Biochemist: The target is a MIP18 family-like domain-containing protein from Candidatus Woykebacteria.

Its sequence: MTTAVTDTHVQRAISELQAVITERYPTATFDVTAGEDEPTAIHLRTTVDLDDPDEVLDLVIDRVLAFQVEQGIPVHVIPLRTPKRLAQLLKQTSAQQTPAALIGVDVQ

The starting antibody Fv, numbered sequentially along each chain: VH: QVQLQQSGAELVRAGSSVKMSCKASGYSFNIGSMNWVKQRPGQGLEWIGYIFPYNDETSYNEKFKGKTTLTVDRSSSTAYMQLRSLTSEDAAVYFCAREPTPSFDPADRNSYSWGQGTTLTVSS VL: DIQMTQTTSSLSASLGDRVTISCRASQDISNYLNWYQQKPDGTVKLLIYYASRLASGVPSRFSGSGSGTDYSLTISNLEHEDIATYFCQQTYSSPYTFGGGTKLEIK

Predicted complex (target, then binder):
């Protein structure tokens, strides 16, 4: 379990993931943070204008897993909706259903 | 199929500059770094540096920092290397090479490649 | 700079043989090690990356092993097309240095 989380290899892994995501989703934006429960984990928070941002995970999961398993690079991609799309979803939910069932009790 | 097509052989006078190109096809140019490597006759391979097309990030072998400039043109999927203040020490074959990246998806590992090389001859 | 040493500069073997080419780093490079093949016509091809991962399109008779400072490329069941010079390269720390190469000849 070698982790060079502040070294060049971590930064290059993050930059490669950003490149892959941006090619498919050109308006994606990123915020790199440490994991709250695992400070050595690196979270690439990825904001995309999609109804289902988990499509980002499907795009990159094989690269993420290879970085983690083969190179011990603790990178994770965290997909998020844009604020505008989240607000739109909450408005639709308020008009039709109980809000608690749909607003991200599990949004992390 | 990934291909890196390099510009043709160059004969250039000492003291001048040269700019050579490496045109990529068959993969997403912005993904992965483009490396440049020097090979002189009777000597091994020397790493010059890389450029990452996504954000123009470069890393240079200190030996080449004052000698070389790496750039990309994303719209044409082409990487460039400029060598300045040429001397006989710069006469070599120069390669561009796509760096391998890890992935469990075979399509992502579908290819990396070295260009065919550009021969530089320097005249006095 | 990290020095990469291939102590065998030239190696001669027969068709069908198994050969091992060694590469030693001057410090631990944590498996950030590539192997390349340069054919007599000058063309270069990646064989192995990250010490042991086989590059796309490379026959499985090529394999890489090692860790720390000591690495090896093994070629099983040698074929005539394997006549080449083989280079290791570390990508652990800039500058990403190469070994001096091992020229393989088939008897």
């Amino acid at each position: 379990m070698t982790t060079a989380v502040t070294d060049t290899h971590v930064q290059r892994a993050i930059s490669e993931l950003q490149a892959v995501i941006t090619e498919r989703y050109p308006t994606a934006t990123f915020d790199v943070t440490a994991g709250e429960d695992e400070p050595t984990a690196i979270h690439l928070r990825t904001t995309v204008d999609l109804d289902d941002p988990d499509e980002v995970l499907d795009l990159v999961i094989d690269r993420v897993l290879a970085f983690q398993v083969e190179q011990g690079i603790p990178v994770h991609v965290i997909p998020l909706r844009t604020p505008k799309r989240l607000a739109q979803l909450l408005k639709q939910t308020s008009a039709q259903q109980t809000p608690a069932a749909l607003i991200g009790v599990d949004v992390q | 199929q990934v291909q890196l097509q390099q510009s043709g052989a160059e004969l250039v006078r000492a003291g001048s500059s040269v700019k050579m190109s490496c045109k990529a096809s068959g993969y997403s140019f912005n993904i992965g770094s483009m490396n440049w490597v020097k090979q002189r006759p009777g000597q091994g391979l020397e790493w010059i540096g890389y450029i990452f097309p996504y954000n123009d990030e470069t890393s240079y072998n200190e030996k080449f920092k004052g000698k070389t400039t790496l750039t990309v043109d994303r719209s044409s999927s082409t990487a460039y290397m400029q060598l300045r203040s040429l001397t006989s020490e710069d006469a070599a074959v120069y390669f561009c090479a796509r760096e391998p990246t890890p992935s469990f998806d075979p399509a992502d590992r579908n290819s990396y490649s070295w260009g065919q090389g550009t021969t530089l001859t320097v005249s006095s | 700079d990290i020095q990469m040493t291939q102590t065998t500069s030239s190696l001669s073997a027969s068709l069908g043989d198994r050969v091992t080419i060694s590469c030693r780093a001057s410090q631990d490079i944590s498996n950030y090690l590539n192997w390349y093949q340069q054919k007599p016509d000058g063309t270069v091809k990646l064989l192995i990356y990250y010490a042991s991962r086989l590059a796309s399109g490379v026959p499985s008779r090529f394999s890489g092993s090692g860790s720390g400072t000591d690495y090896s490329l093994t070629i099983s069941n040698l074929e005539h097309e394997d006549i080449a010079t083989y280079f290791c390269q570390q990508t652990y720390s800039s500058p990403y240095t190469f070994g001096g190469g091992t020229k393989l000849e088939i008897k």

Structural biologist: Every structure and every change in binding here is a computed prediction, unconfirmed by measurement.

Biochemist: In what direction, if any, would VH F52W move binding to the target?

Structural biologist: Sharply downward, the prediction says. In CDR-H2, VH F52 rests against the target's helical residues S15 and E16. With tryptophan, the complex cannot be placed reliably, so the larger ring may simply not fit. The starting design remains our reference, the best so far.

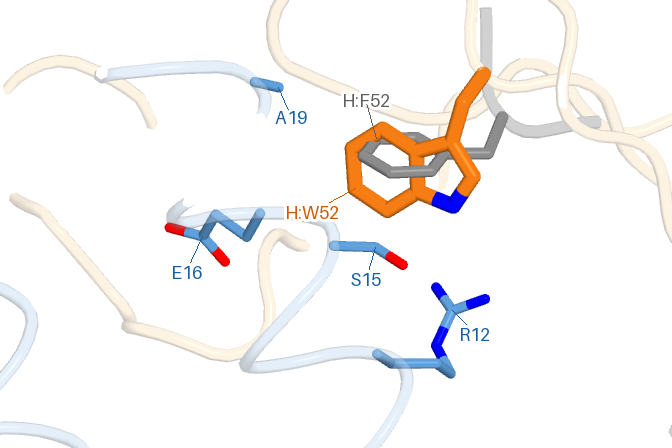
VH F52W beside target R12, S15, E16 and A19, with the old side chain gray, the new one orange and the target blue. The close-ups each come from a single predicted structure, whose polar contacts are dashed; the discussion ignores those that don't recur across predictions.

Biochemist: Would the binder bind better or worse after VH Y54F with VL T91M/Y92F?

Structural biologist: Better, as predicted, and this becomes the reference. VH F54 loses the tyrosine's hydrogen bond to target T22 but still covers Q18, A19 and T22. In CDR-L3, VL M91 grazes target R12 as well as the H9 that threonine brushed, and VL F92 keeps the backbone hydrogen bond to H9. All three swaps make the surface less polar, but none can be credited individually.

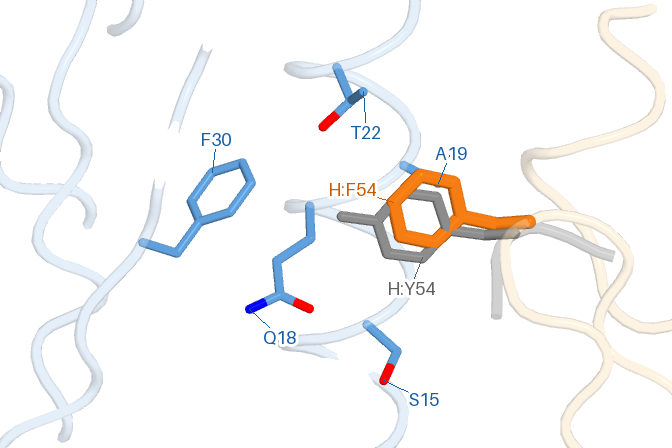
VH Y54F with target S15, Q18, A19, T22 and F30.

Biochemist: Would VL Y49S be a step backward for this binder?

Structural biologist: No, a predicted step forward, so it joins the reference. This framework tyrosine only skims target E70, and serine makes no lasting contact. VH T101 gains a hydrogen bond to target R63 while fitting less closely against E16, and VL R53 loosens its packing against E70 but keeps the salt bridge. Removing the ring may let neighboring loops settle, though the contacts give no clear explanation.

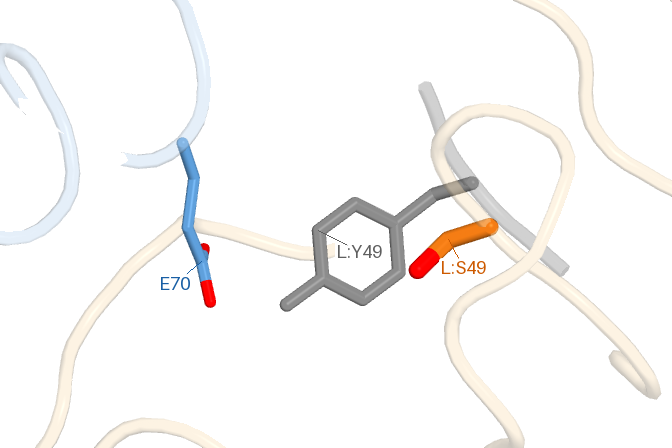
VL Y49S near target E70.

Biochemist: Which way would VH S103D move binding?

Structural biologist: Steeply downward in the prediction. VH S103, in CDR-H3, lies against target R63, whereas aspartate just brushes A66. VH T101 loses its hydrogen bonds to target E16 and R63, and VH F104 its backbone bond to D62. An acid might seem to suit R63, but with target D62 and VH D105 nearby, the extra charge probably unsettles the loop.

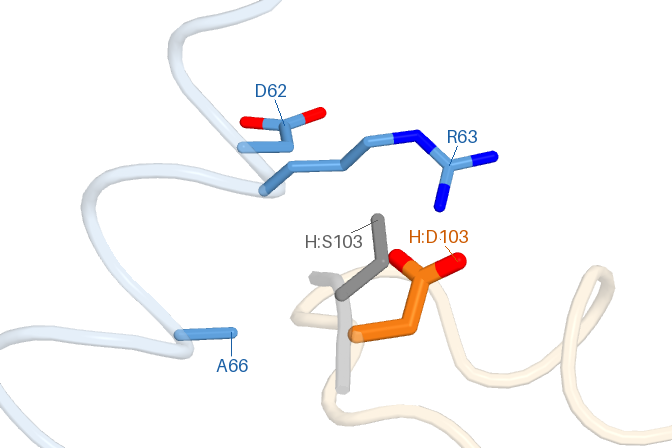
VH S103D with target D62, R63 and A66.

Biochemist: Is binding better or worse with VH Y50R?

Structural biologist: Far worse, by the prediction. In the reference, VH Y50 both leans on target R12 and hydrogen-bonds to it. The arginine version yields no dependable arrangement, plausibly because it removes that ring and sets one positive charge against another.

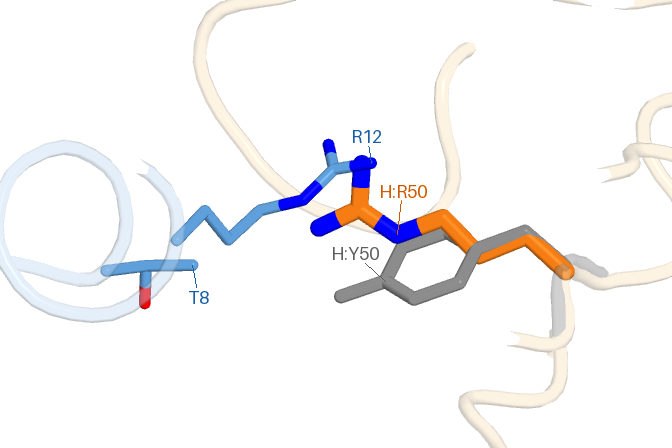
VH Y50R overlaid on the reference pose, with target T8 and R12.

Biochemist: Would VH F54L/S103D/D105E set the binder back?

Structural biologist: Yes, predicted binding worsens greatly, and no trustworthy complex emerges. The swaps remove the ring over target Q18, A19 and T22, replace the serine against R63, and lengthen an acid already close to D62. VH S103D is damaging alone and may be enough to explain this, so we learn little about the other two.

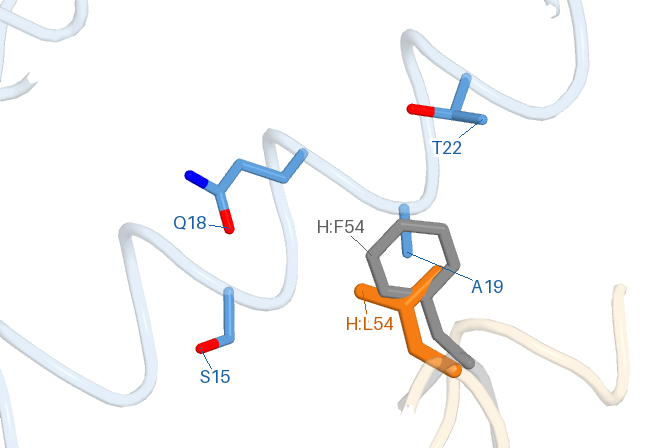
VH F54L overlaid on the reference pose, with target S15, Q18, A19 and T22.

Biochemist: Where would VH F52Y take binding?

Structural biologist: Downward, as modelled. The reference phenylalanine sits against target S15, E16 and A19. Tyrosine keeps S15 and hydrogen-bonds to E16, but gives up close packing with E16 and A19. VH G32 and N55 also gain hydrogen bonds, while VH Y50 loses its bond to target R12. Together with tryptophan, this suggests a snug site where new polar contacts do not repay a disturbed fit.

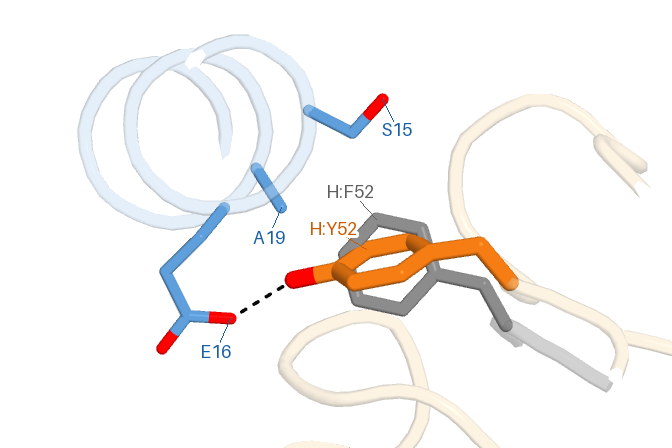
VH F52Y with target S15, E16 and A19.

Biochemist: Would it bind better or worse with VH E99G/F104Y and VL Y32F?

Structural biologist: Much worse, the model indicates, with no reliable binding geometry. Glycine cannot make the salt bridge from VH E99 to target R12. The other swaps add a hydroxyl to the ring lying along target D62 to E70 and take one from the ring against H9. I suspect the salt bridge, but this design cannot separate the effects.

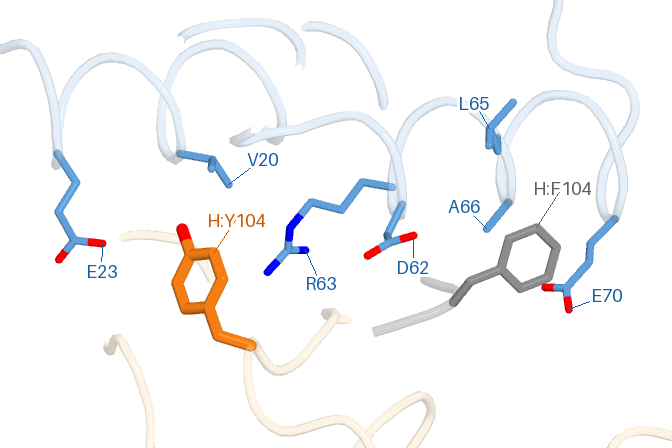
VH F104Y overlaid on the reference pose, with target V20, E23, D62, R63, L65, A66 and E70.

Biochemist: Would VH F104L be a step backward?

Structural biologist: No, more like standing still in predicted binding, so the reference keeps phenylalanine. Leucine preserves the backbone hydrogen bond to target D62 and the packing against D62, L65 and A66, though it no longer reaches V69 and E70. That inner hydrophobic patch seems to matter more than the ring's full reach.

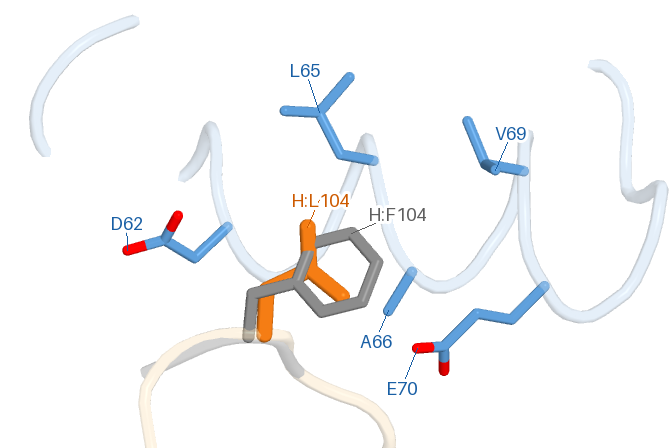
VH F104L with target D62, L65, A66, V69 and E70.

Biochemist: In what direction, if any, would VH E57L shift binding?

Structural biologist: Downward, computationally. VH E57 in CDR-H2 hardly meets target S15, while leucine settles against Q11. Some contacts form elsewhere, but VH S33 loses its hydrogen bond to target R12, VH T101 its bond to R63, and VH F52 its hold on A19. Reaching Q11 may pull the binder away from more useful contacts.

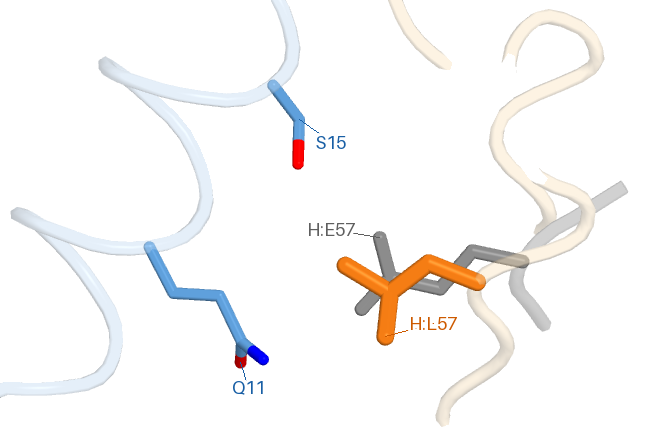
VH E57L with target Q11 and S15.

Biochemist: Better or worse after VH Y50K/F52Y/T101L?

Structural biologist: Far worse, apparently, and the prediction finds no convincing complex. Lysine brings a positive charge to where VH Y50 holds target R12, and leucine cannot make the side-chain hydrogen bonds that threonine offers near E16 and R63. VH F52Y is already unfavorable alone, so the blame cannot be apportioned.

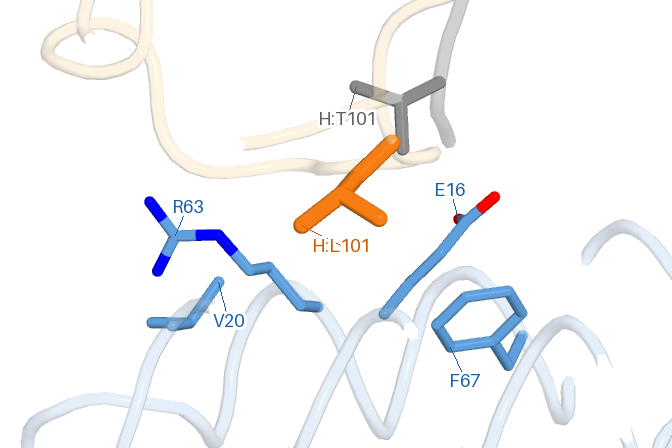
VH T101L with target E16, V20, R63 and F67.

Biochemist: Would VH F52T/E57Y/D105R cost the binder ground?

Structural biologist: Yes, a great deal in the prediction. VH T52 touches and hydrogen-bonds to target S15 but abandons E16 and A19, and VH Y57 reaches Q11, as leucine did. VH R105 stays against target D62, removing the like-charge pairing without forming a salt bridge. VH S33 and Y50 lose their hydrogen bonds to R12, and VH T101 its bond to R63. Those losses may mask any benefit from the charge reversal.

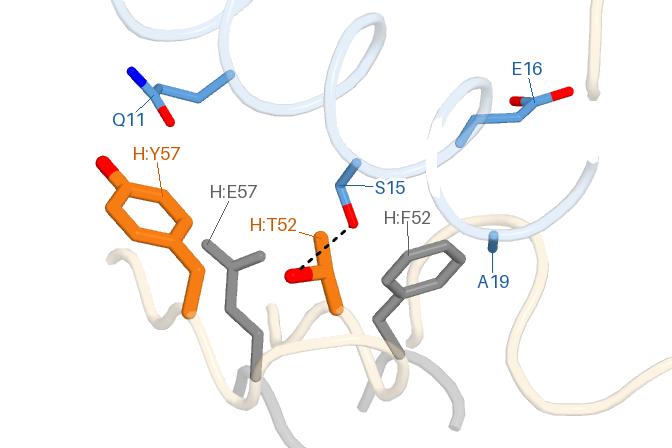
VH F52T/E57Y with target Q11, S15, E16 and A19.

Biochemist: How would binding move with VH I31A/E99G and VL Y50E?

Structural biologist: Far downward, as computed, with no credible docking. Alanine shortens the CDR-H1 side chain covering target A19, V20 and E23, and glycine again removes the salt bridge to R12. VL Y50 lies against target E70 and Q71 and hydrogen-bonds to the E70 backbone, so glutamate there would face another acid. Any of these could contribute.

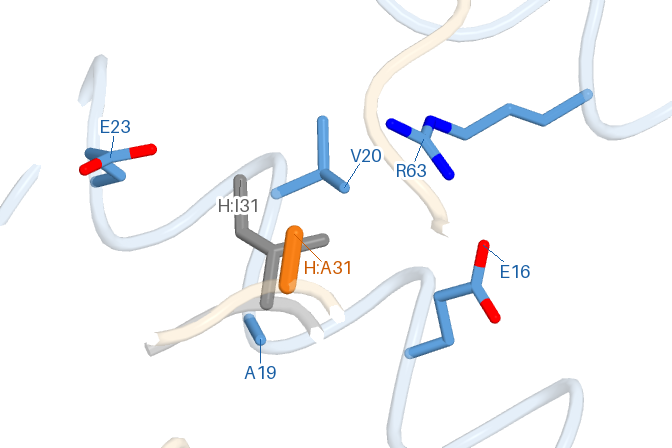
VH I31A overlaid on the reference pose, with target E16, A19, V20, E23 and R63.

Biochemist: Would the binder do better or worse with VH F54H?

Structural biologist: Worse, according to the prediction. Histidine covers the same target residues as phenylalanine: Q18, A19 and T22. However, VH Y50 lets go of target R12 and VH S33 loses its hydrogen bond there, despite new contacts from VH E57 and P102. The smaller, more polar ring may seat CDR-H2 less well.

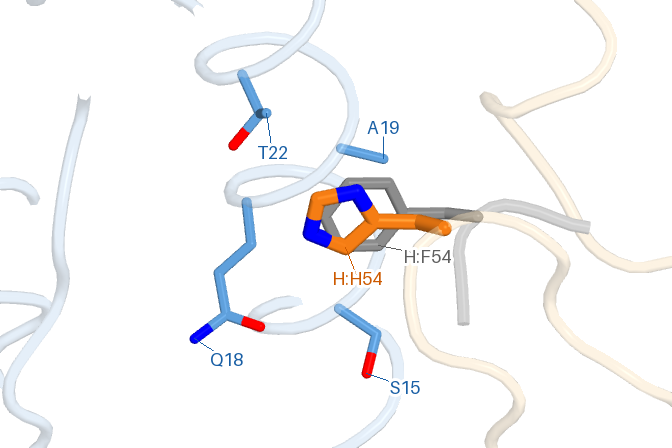
VH F54H with target S15, Q18, A19 and T22.

Biochemist: Would VH N30I/I31W/Y50E be a step backward?

Structural biologist: Yes, predicted binding falls a long way, and the complex cannot be positioned with confidence. VH N30 only skirts target A19, but VH I31 fits against A19, V20 and E23, where tryptophan may be too bulky. Glutamate could in principle pair with target R12, yet it sacrifices the VH Y50 ring. No one swap can be singled out.

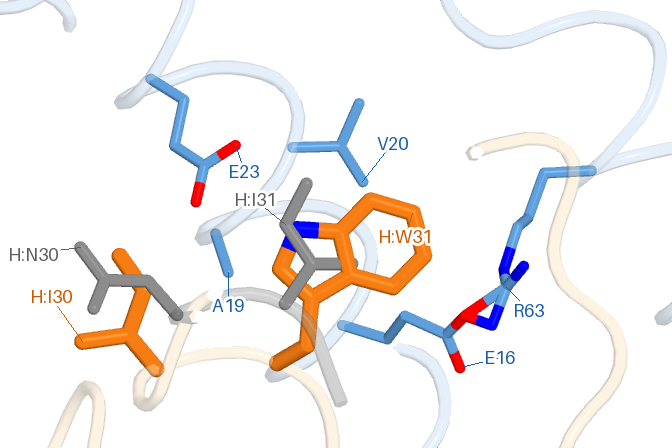
VH N30I/I31W with target E16, A19, V20, E23 and R63.

Biochemist: In what direction, if any, would VL R53K move binding?

Structural biologist: No direction; predicted binding stays about where it is, and the reference keeps arginine. In CDR-L2, VL R53 forms a salt bridge with target E70, whereas lysine merely rests against it. VL Y50 also loses its hydrogen bond to the E70 backbone, while VH T101 moves against E16. These particular bonds to E70 seem dispensable, at least with a positive charge still nearby.

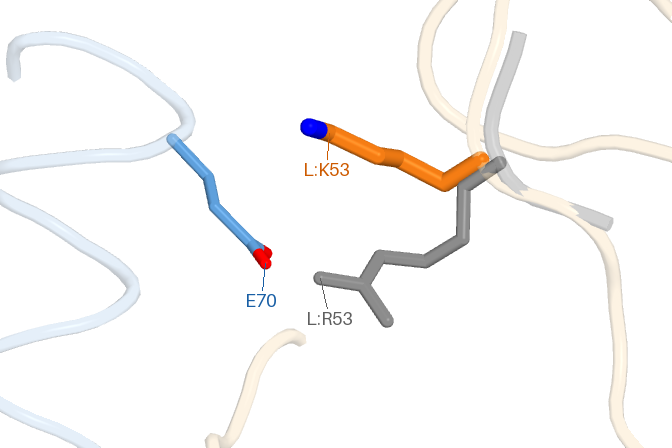
VL R53K beside target E70.

Biochemist: Which design comes out best overall?

Structural biologist: The one carrying VH Y54F and VL Y49S/T91M/Y92F, with better predicted binding than the start and a confidently modelled interface.

Its sequence: VH: QVQLQQSGAELVRAGSSVKMSCKASGYSFNIGSMNWVKQRPGQGLEWIGYIFPFNDETSYNEKFKGKTTLTVDRSSSTAYMQLRSLTSEDAAVYFCAREPTPSFDPADRNSYSWGQGTTLTVSS VL: DIQMTQTTSSLSASLGDRVTISCRASQDISNYLNWYQQKPDGTVKLLISYASRLASGVPSRFSGSGSGTDYSLTISNLEHEDIATYFCQQMFSSPYTFGGGTKLEIK

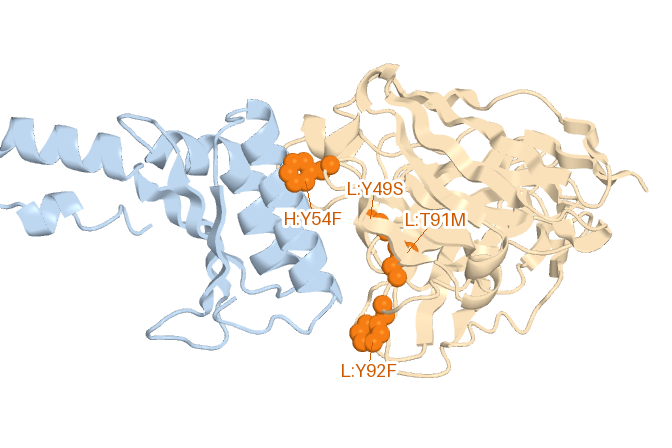
The whole final complex, with the target pale blue, the binder pale orange and side chains differing from the start as orange spheres.

Biochemist: What does this target want from a binder?

Structural biologist: The predictions favor a close fit along two helical stretches. On the first, target R12 is held by an aromatic ring at VH Y50, a small hydrogen-bonding residue at VH S33 and an acid at VH E99. Weaker designs repeatedly lose hydrogen bonds there. Target S15 to E23 suits nonpolar cover from VH I31, F52 and F54, with phenylalanine preferred to tryptophan or tyrosine at VH 52 and to histidine at VH 54. Target H9 meets the VL Y32 ring and the backbone of VL M91 and F92.

On the second stretch, the predictions favor a hydrophobic side chain at VH 104, phenylalanine or leucine, against target L65 and A66, with its backbone bonded to D62. Target R63 is met by the small, neutral VH T101 and S103 and the acidic VH D108. Near target E70, arginine or lysine serves at VL 53, VL Y50 supplies a ring, and serine is preferred to tyrosine at VL 49.

They disfavor arginine at VH 50, aspartate at VH 103 and leucine at VH 57. More broadly, they warn against gaining a new contact at the expense of the fit around target R12 and R63.